The target is a CMP/dCMP deaminase zinc-binding protein from Actinomycetota.

Target sequence: MHQETARDVHWLRMAIALSQQARAAGDEPFGALLVGAGGVLLAQERNSVVTDRDVSAHPELKLAVWAGRNLDPEVARLTTMYTSCENCAMCAAAMVWANLGTLVYSLSGTSLTELQGPRHTTMTIRAREIFLHTSRPVEVRGPLIEEEARAVHAGYWA

Starting binder sequence: MDMEEYERLKKLSDELEAAIDAVVEEGFEAGAYTDEQFAEVKRLAKEHAKVYFRILKMEKEAREQ

Predicted complex (target, then binder):
């Protein structure tokens, strides 16, 4: 296995574990983390939309806010967000404002939309598309180990 | 720059990364993460981030000489 892919899978499994914690707490099954240059785990978050009654309480947004408060832009550009599911439009924009340089995700937004079905509000614009409309590039890798992330959603959106 | 301290911090960073990797792998192999494992990863990551920022500071100061 390519060394970069093995590292991506390693961190994505941690993000997926955080999504399991969110679900166990009664929240939406999403988790994410930030890893700096040299492989340092800087921060980790999980969804709390239901328990906080806050539509913005996505792990990716919490991490982007954390990065804006704690990282110089140069350090942020070398920092990767690993997330159990591709950022929605809100969280993709937040990465741009936080100067975060790389997104790695497991479950695609398309796969999530399929899981949620017609009864749930969805957005069809994808993170990659949003990053095409910014003045600063964001590297995107994914989907990876999508079935592992998908398993955490079993029965949740029904 | 204090090269002995710099090399010590680089080694410590590698050790902290390895310790975090071990806890993450253990939880994955078990199929579930315990509250204790999540707490341990959080503790190690906080320590690792402190070491990381200290390394970055030393590198920046060396560049500016």
């Amino acid at each position: 296995m390519h060394q970069e892919t093995a590292r991506d899978v390693h961190w994505l499994r941690m993000a997926i574990a955080l999504s399991q914690q969110a679900r166990a707490a009664g929240d939406e099954p999403f988790g994410a983390l930030l890893v700096g240059a040299g492989g340092v785990l800087l921060a980790q978050e999980r969804n709390s939309v239901v328990t906080d009654r806050d539509v913005s309480a996505h792990p990716e947004l919490k991490l982007a806010v954390w990065a804006g408060r704690n990282l110089d832009p140069e350090v942020a550009r070398l920092t990767t967000m690993y997330t159990s599911c591709e950022n929605c439009a809100m969280c993709a924009a937040a990465m741009v404002w936080a100067n975060l340089g790389t997104l790695v995700y497991s479950l695609s937004g398309t796969s999530l939309t399929e899981l949620q079905g017609p009864r749930h509000t969805t957005m069809t614009i994808r993170a990659r598309e949003i990053f095409l409309h910014t003045s600063r590039p964001v590297e995107v890798r994914g989907p990876l180990i999508e079935e592992e992330a998908r398993a955490v959603h079993a029965g949740y959106w029904a | 720059m204090d090269m002995e301290e710099y090399e010590r911090l680089k080694k410590l960073s590698d050790e902290l990364e390895a310790a975090i990797d071990a806890v993450v792998e253990e939880g994955f192999e078990a199929g579930a993460y315990t509250d204790e494992q999540f707490a341990e990863v959080k503790r190690l990551a906080k320590e690792h981030a402190k070491v990381y920022f200290r390394i970055l500071k030393m590198e920046k100061e060396a560049r500016e000489q």

All structures and binding effects described here are computed predictions, not measurements.

## Trial 1: Glu17 to Val

Mutating Glu17 to Val in the binder's first helix increases predicted affinity. The glutamate forms a salt bridge with the target's Arg7, whereas valine only grazes the target's Gly38 and Gly39. Elsewhere, binder Phe28 loses its contact with target Glu148. These changes do not explain the gain, but they suggest that this salt bridge is dispensable. The Val17 design becomes the parent for the next trial.

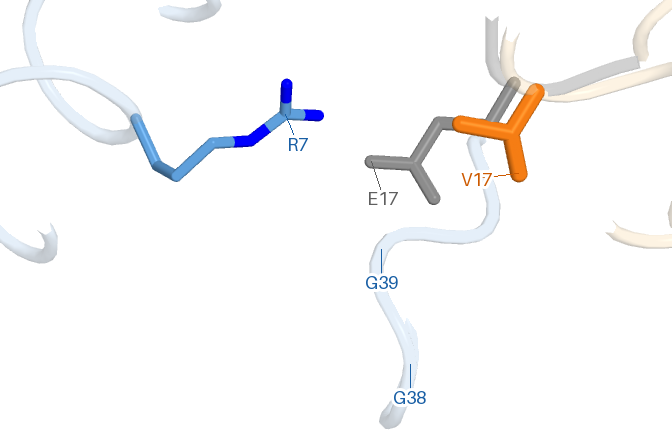
Glu17 to Val near target Arg7, Gly38 and Gly39, with the old side chain in gray, the new one in orange and target residues in blue. The close-ups each come from a single predicted structure, whose polar contacts are dashed; the text follows the consensus of the predictions, so the two can differ.

## Trial 2: Ala45 to Gly

With Ala45 changed to Gly in the binder's second helix, predicted affinity decreases. Alanine's methyl group rests against the target's Leu41, which glycine hardly reaches. Glycine also makes helices more flexible, so the mutation may cost both packing and stability. The parent keeps Ala45.

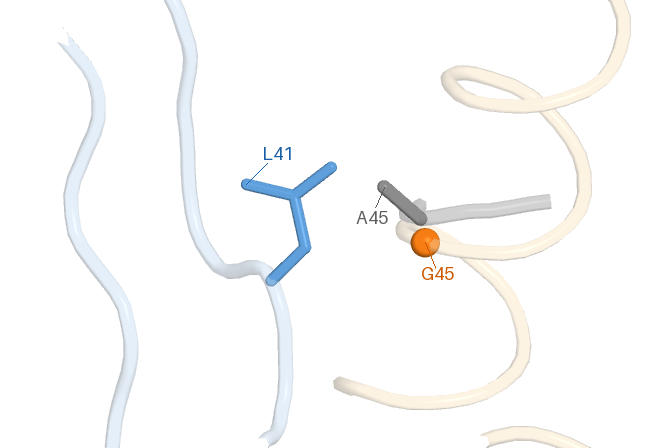
Ala45 to Gly beside target Leu41.

## Trial 3: Phe38 to Leu

Replacing the binder's Phe38 with Leu lowers predicted affinity. From the second helix, the phenyl ring spreads across Met14, Ala17, Leu18 and Gln21 on a target helix. Leucine still reaches Ala17 and Gln21 but loses Met14 and Leu18. It is hydrophobic too, yet apparently too small to cover this patch, and Phe38 stays.

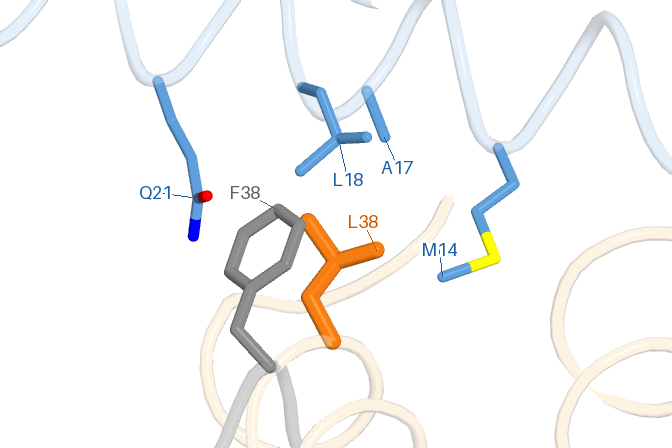
Phe38 to Leu against target Met14, Ala17, Leu18 and Gln21.

## Trial 4: Val41 to Ala and Ala45 to Gly

Together, the binder mutations Val41 to Ala and Ala45 to Gly cause a large decrease in predicted affinity. In the parent, these residues sit a turn apart on the second helix and contact the target's Met14 and Leu41, respectively. The variant has no reliably predicted binding position. It fares worse than Gly45 alone, which suggests that trimming Val41 adds to the damage. Neither mutation is kept.

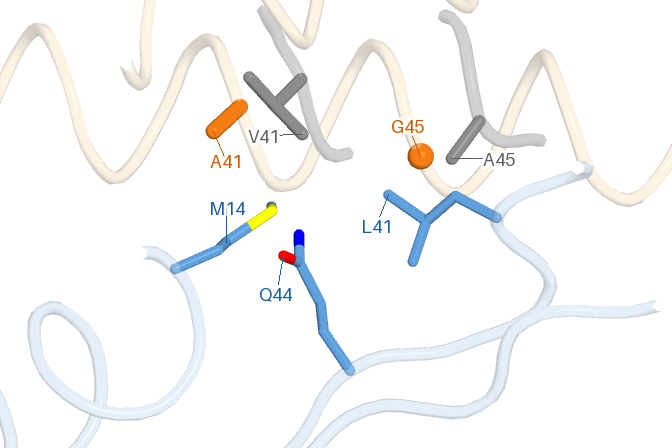
Val41 to Ala and Ala45 to Gly, with target Met14, Leu41 and Gln44.

## Trial 5: Lys60 to Tyr

Predicted affinity drops sharply when the binder's Lys60 becomes Tyr. This lysine lies late in the second helix and has no persistent contact with the target, and the variant cannot be placed with confidence, so contacts offer no explanation. Losing a positive charge near the target's acidic Asp72 and Glu74 is one possible cause. Lys60 remains.

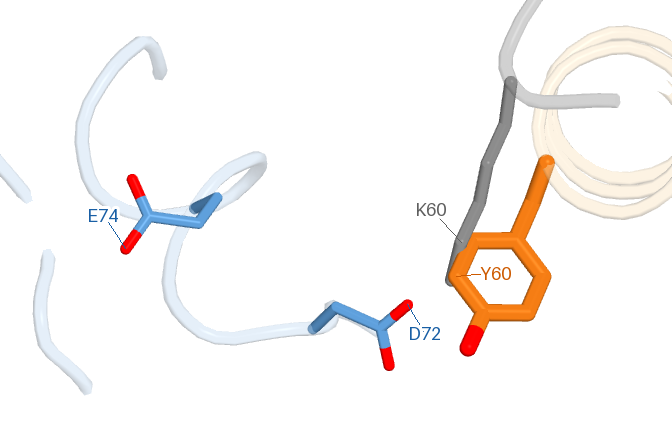
Lys60 to Tyr, with target Asp72 and Glu74.

## Trial 6: Phe38 to Asn

Changing the binder's Phe38 to Asn brings a large decrease in predicted affinity, and the modelled binding position becomes uncertain. A small polar amide is probably a poor replacement for a ring lying on the target's Met14, Ala17 and Leu18. Leucine at least preserves the hydrophobic character, which may be why it costs less. The parent is unchanged.

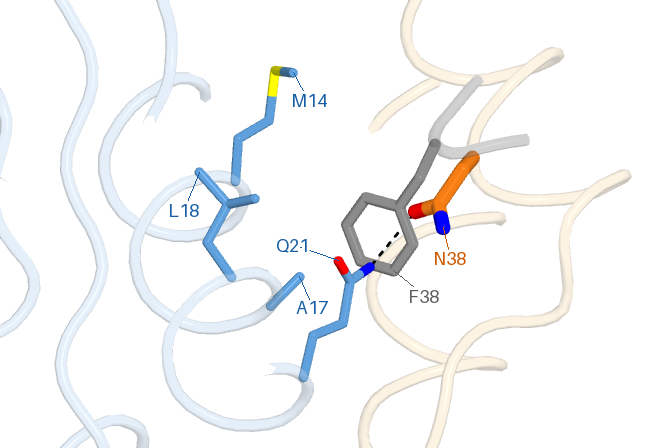
Phe38 to Asn, with target Met14, Ala17, Leu18 and Gln21.

## Trial 7: Val41 to Gln and Leu56 to Phe

This trial pairs Val41 to Gln with Leu56 to Phe, both in the binder's second helix, and predicted affinity falls steeply. The parent's Val41 touches target Met14 and its Leu56 touches target Val75, while the variant yields no dependable complex. Glutamine brings a polar group to a hydrophobic contact, and phenylalanine may be too bulky, but the two effects cannot be separated. Both are dropped.

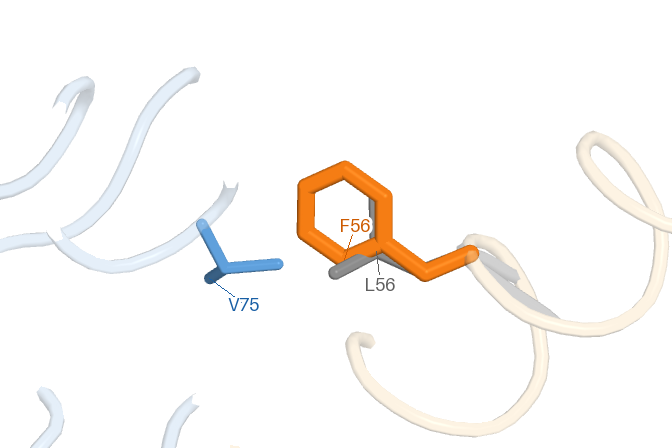
Leu56 to Phe near target Val75, with the variant laid onto the parent's pose.

## Trial 8: Val41 to Leu

On its own, Val41 to Leu in the binder decreases predicted affinity. Leucine still contacts the target's Met14, but the interface shifts around it. Binder Ile20 moves from target Trp11 to Leu41, and binder Phe53 picks up target Trp66. Meanwhile, binder Asp21 loses a salt bridge to target Arg7, and binder Ala45 comes off target Leu41. The longer side chain seems to disturb how the helices sit, so valine is retained.

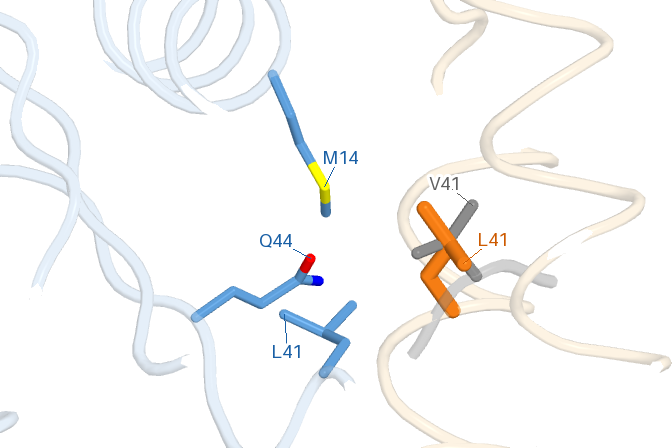
Val41 to Leu among target Met14, Leu41 and Gln44.

## Trial 9: Phe28 to Met

Swapping Phe28 for Met, near the end of the binder's first helix, reduces predicted affinity. The ring lies against the target's Arg13 in the parent. With flexible methionine there, the binding position is too uncertain to show what replaces that contact, leaving the cause unclear. The mutation is not carried forward.

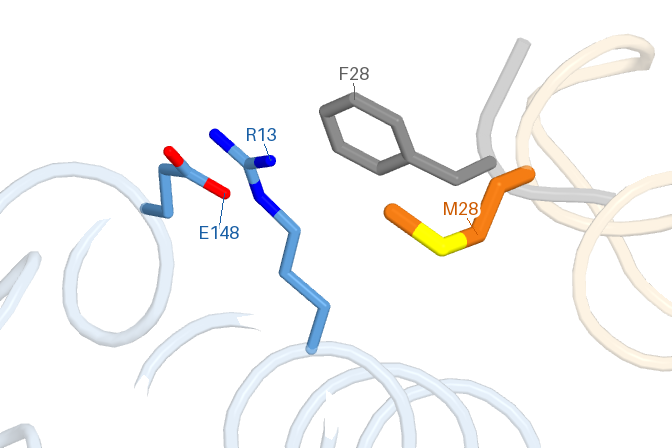
Phe28 to Met, with target Arg13 and Glu148.

## Trial 10: Ile20 to Leu

Ile20 to Leu, in the binder's first helix, produces a large decrease in predicted affinity. Isoleucine nestles against the target's Trp11, and the leucine variant has no trustworthy placement. The two side chains are the same size but branch at different carbons, so this site probably depends on shape as well as hydrophobicity. Ile20 stays.

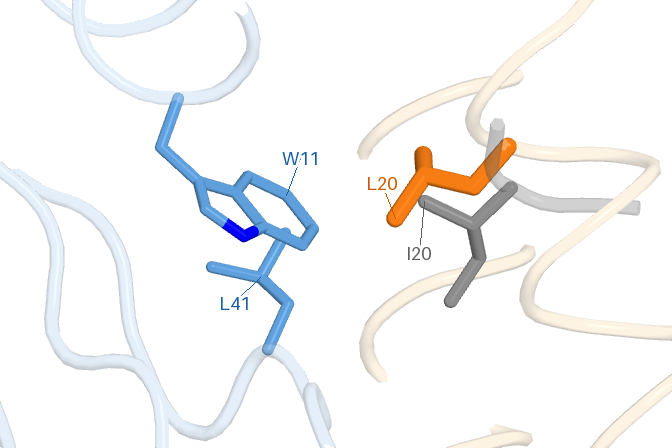
Ile20 to Leu near target Trp11 and Leu41.

## Trial 11: Glu25 to Asp and Phe28 to Thr

Predicted affinity increases when the binder takes both Glu25 to Asp and Phe28 to Thr in its first helix. Glu25 only brushes the target's His10, while the shorter aspartate forms a hydrogen bond with it. Threonine keeps the contact with target Arg13, so a ring is not required there. Binder Val24 loses its contact with target Met14. The new hydrogen bond is a plausible contributor, but neither mutation is tested alone. Both enter the new parent.

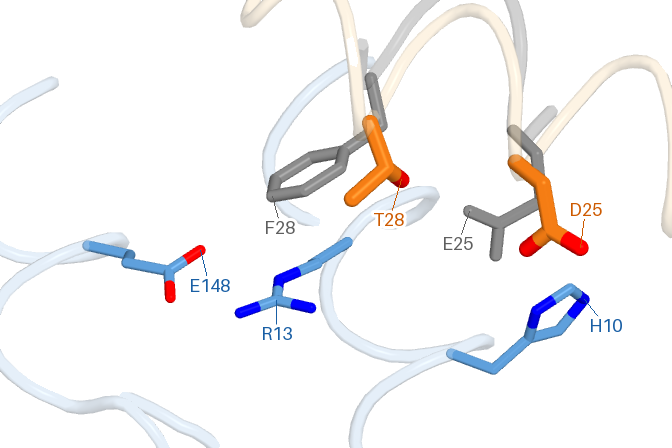
Glu25 to Asp and Phe28 to Thr, with target His10, Arg13 and Glu148.

## Trial 12: Val41 to Ala

Shortening the binder's Val41 to Ala sharply decreases predicted affinity. Valine contacts the target's Met14 in the parent, and with alanine no convincing complex emerges. This time Ala45 is intact, so the loss belongs to position 41 alone. Since leucine also does worse, the site appears to suit valine's size and shape, and valine is kept.

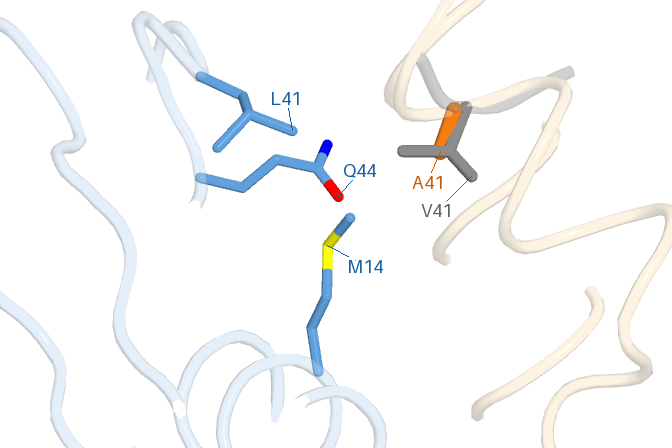
Val41 to Ala, with target Met14, Leu41 and Gln44.

## Trial 13: Asp21 to Asn and Ala49 to Gln

Combining Asp21 to Asn in the binder's first helix with Ala49 to Gln in its second leaves predicted affinity about the same. Asparagine preserves the hydrogen bond and packing with target His10 but, being neutral, gives up the salt bridge to target Arg7. Gln49 lies against target Leu42 and hydrogen bonds to its backbone, where alanine makes only glancing contact. The loss and gain may cancel, or both may be minor. The parent stands.

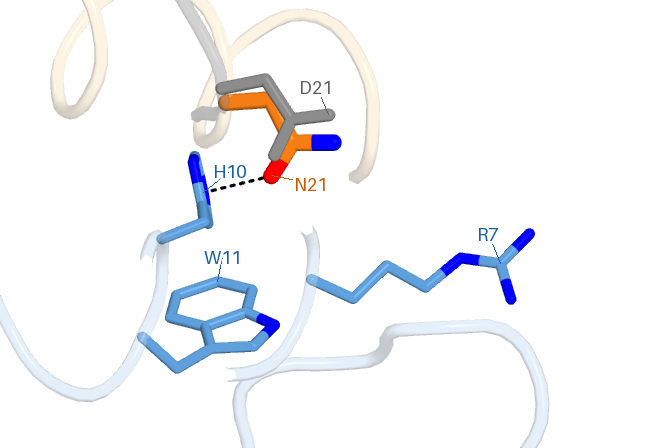
Asp21 to Asn beside target Arg7, His10 and Trp11.

## Trial 14: Tyr33 to Leu

In the loop between the binder's helices, Tyr33 to Leu gives a large increase in predicted affinity. Tyrosine contacts the target's Met14 and Ala17, and leucine only Met14. Around it, binder Val24 regains Met14 and binder Gly31 forms a backbone hydrogen bond to target Gln20, although binder Val41 eases away from Met14. The smaller side chain may let the loop settle closer to the target. This design becomes the parent.

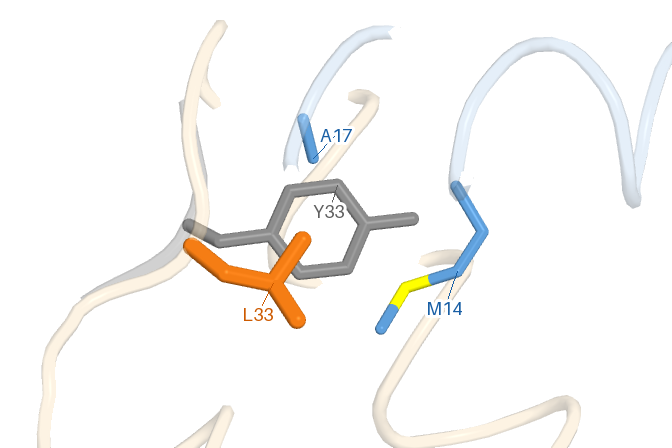
Tyr33 to Leu against target Met14 and Ala17.

## Trial 15: Phe38 to Leu and Val41 to Ala

Introducing Phe38 to Leu and Val41 to Ala into the binder decreases predicted affinity greatly. In this parent, Phe38 still spans the target's Met14, Ala17, Leu18 and Gln21, while Val41 only skims the target's Met14, Leu41 and Gln44. The variant's binding position is unresolved. Each mutation is unfavorable alone in an earlier parent, and Leu33 does not rescue the pair. Neither is adopted.

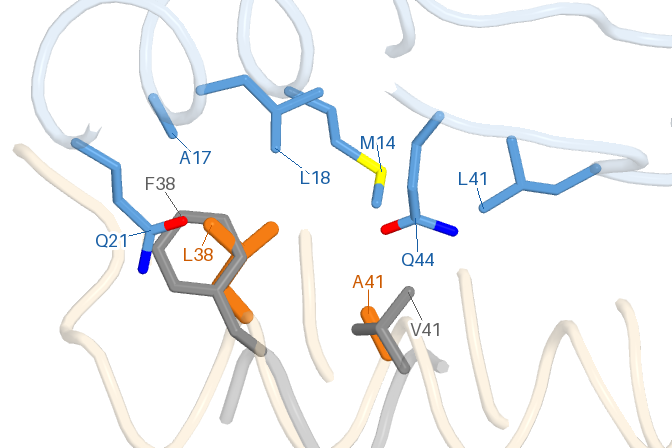
Phe38 to Leu and Val41 to Ala, with target Met14, Ala17, Leu18, Gln21, Leu41 and Gln44.

## Trial 16: Ser13 to Asn and Ala45 to Gly

With Ser13 to Asn and Ala45 to Gly in the binder, predicted affinity decreases by a wide margin. Position 13, in the first helix, makes no lasting target contact as either residue. Gly45 again loosens the contact with target Leu41, and binder Tyr52 loses target Val75. This fits the earlier glycine result, though Asn13 may share the responsibility. Both mutations are discarded.

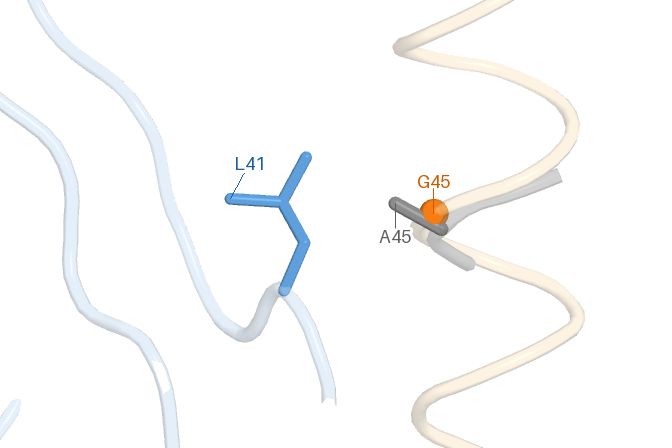
Ala45 to Gly next to target Leu41.

## What this target wants from a binder

The best design comes from trial 14 and carries Glu17 to Val, Glu25 to Asp, Phe28 to Thr and Tyr33 to Leu. Its predicted affinity is far higher than the starting binder's, and its interface is modelled with confidence.

Final binder sequence: MDMEEYERLKKLSDELVAAIDAVVDEGTEAGALTDEQFAEVKRLAKEHAKVYFRILKMEKEAREQ

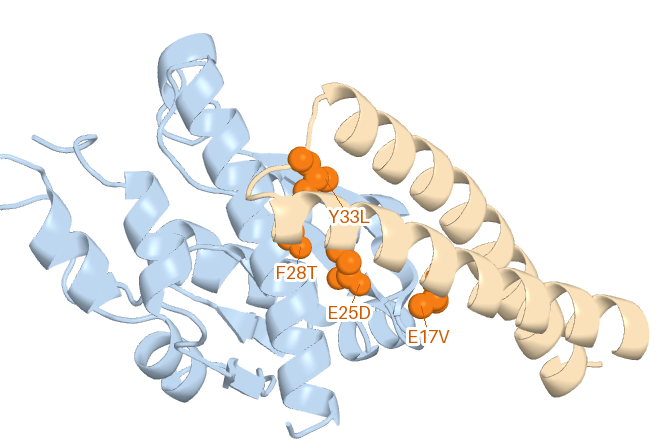
The final complex, with the target in pale blue, the binder in pale orange and side chains that differ from the start as orange spheres.

The predictions favor closely fitted hydrophobic side chains around the target's Met14. Binder Phe38 supplies a broad ring that extends over target Ala17, Leu18 and Gln21, with binder Val24 and Leu33 also on Met14. Leucine is preferred to tyrosine in the loop, where Gly31 bonds to target Gln20. The binder's Ile20 and Val41 also seem to need their particular branched shapes, even though neither is a prominent final contact.

Polar groups suit the target's Arg7 and His10. Binder Asp21 engages both, Asp25 adds a hydrogen bond to His10, and Thr28 rests on target Arg13, though Asp25 and Thr28 are supported only as a pair. Binder position 17 does better as valine than as glutamate.

Along the second helix, the predictions favor Ala45 against target Leu41. Beyond it, binder His48 and Tyr52 cover target Val40, Tyr52 also reaches Leu42 and Val75, and binder Phe53 and Leu56 meet target Leu71 and Val75, respectively. None of these more distant positions is tested alone.

In the binder, the predictions argue against a smaller or polar residue at 38, alanine or leucine at 41, glycine at 45, leucine at 20, methionine at 28 and tyrosine at 60.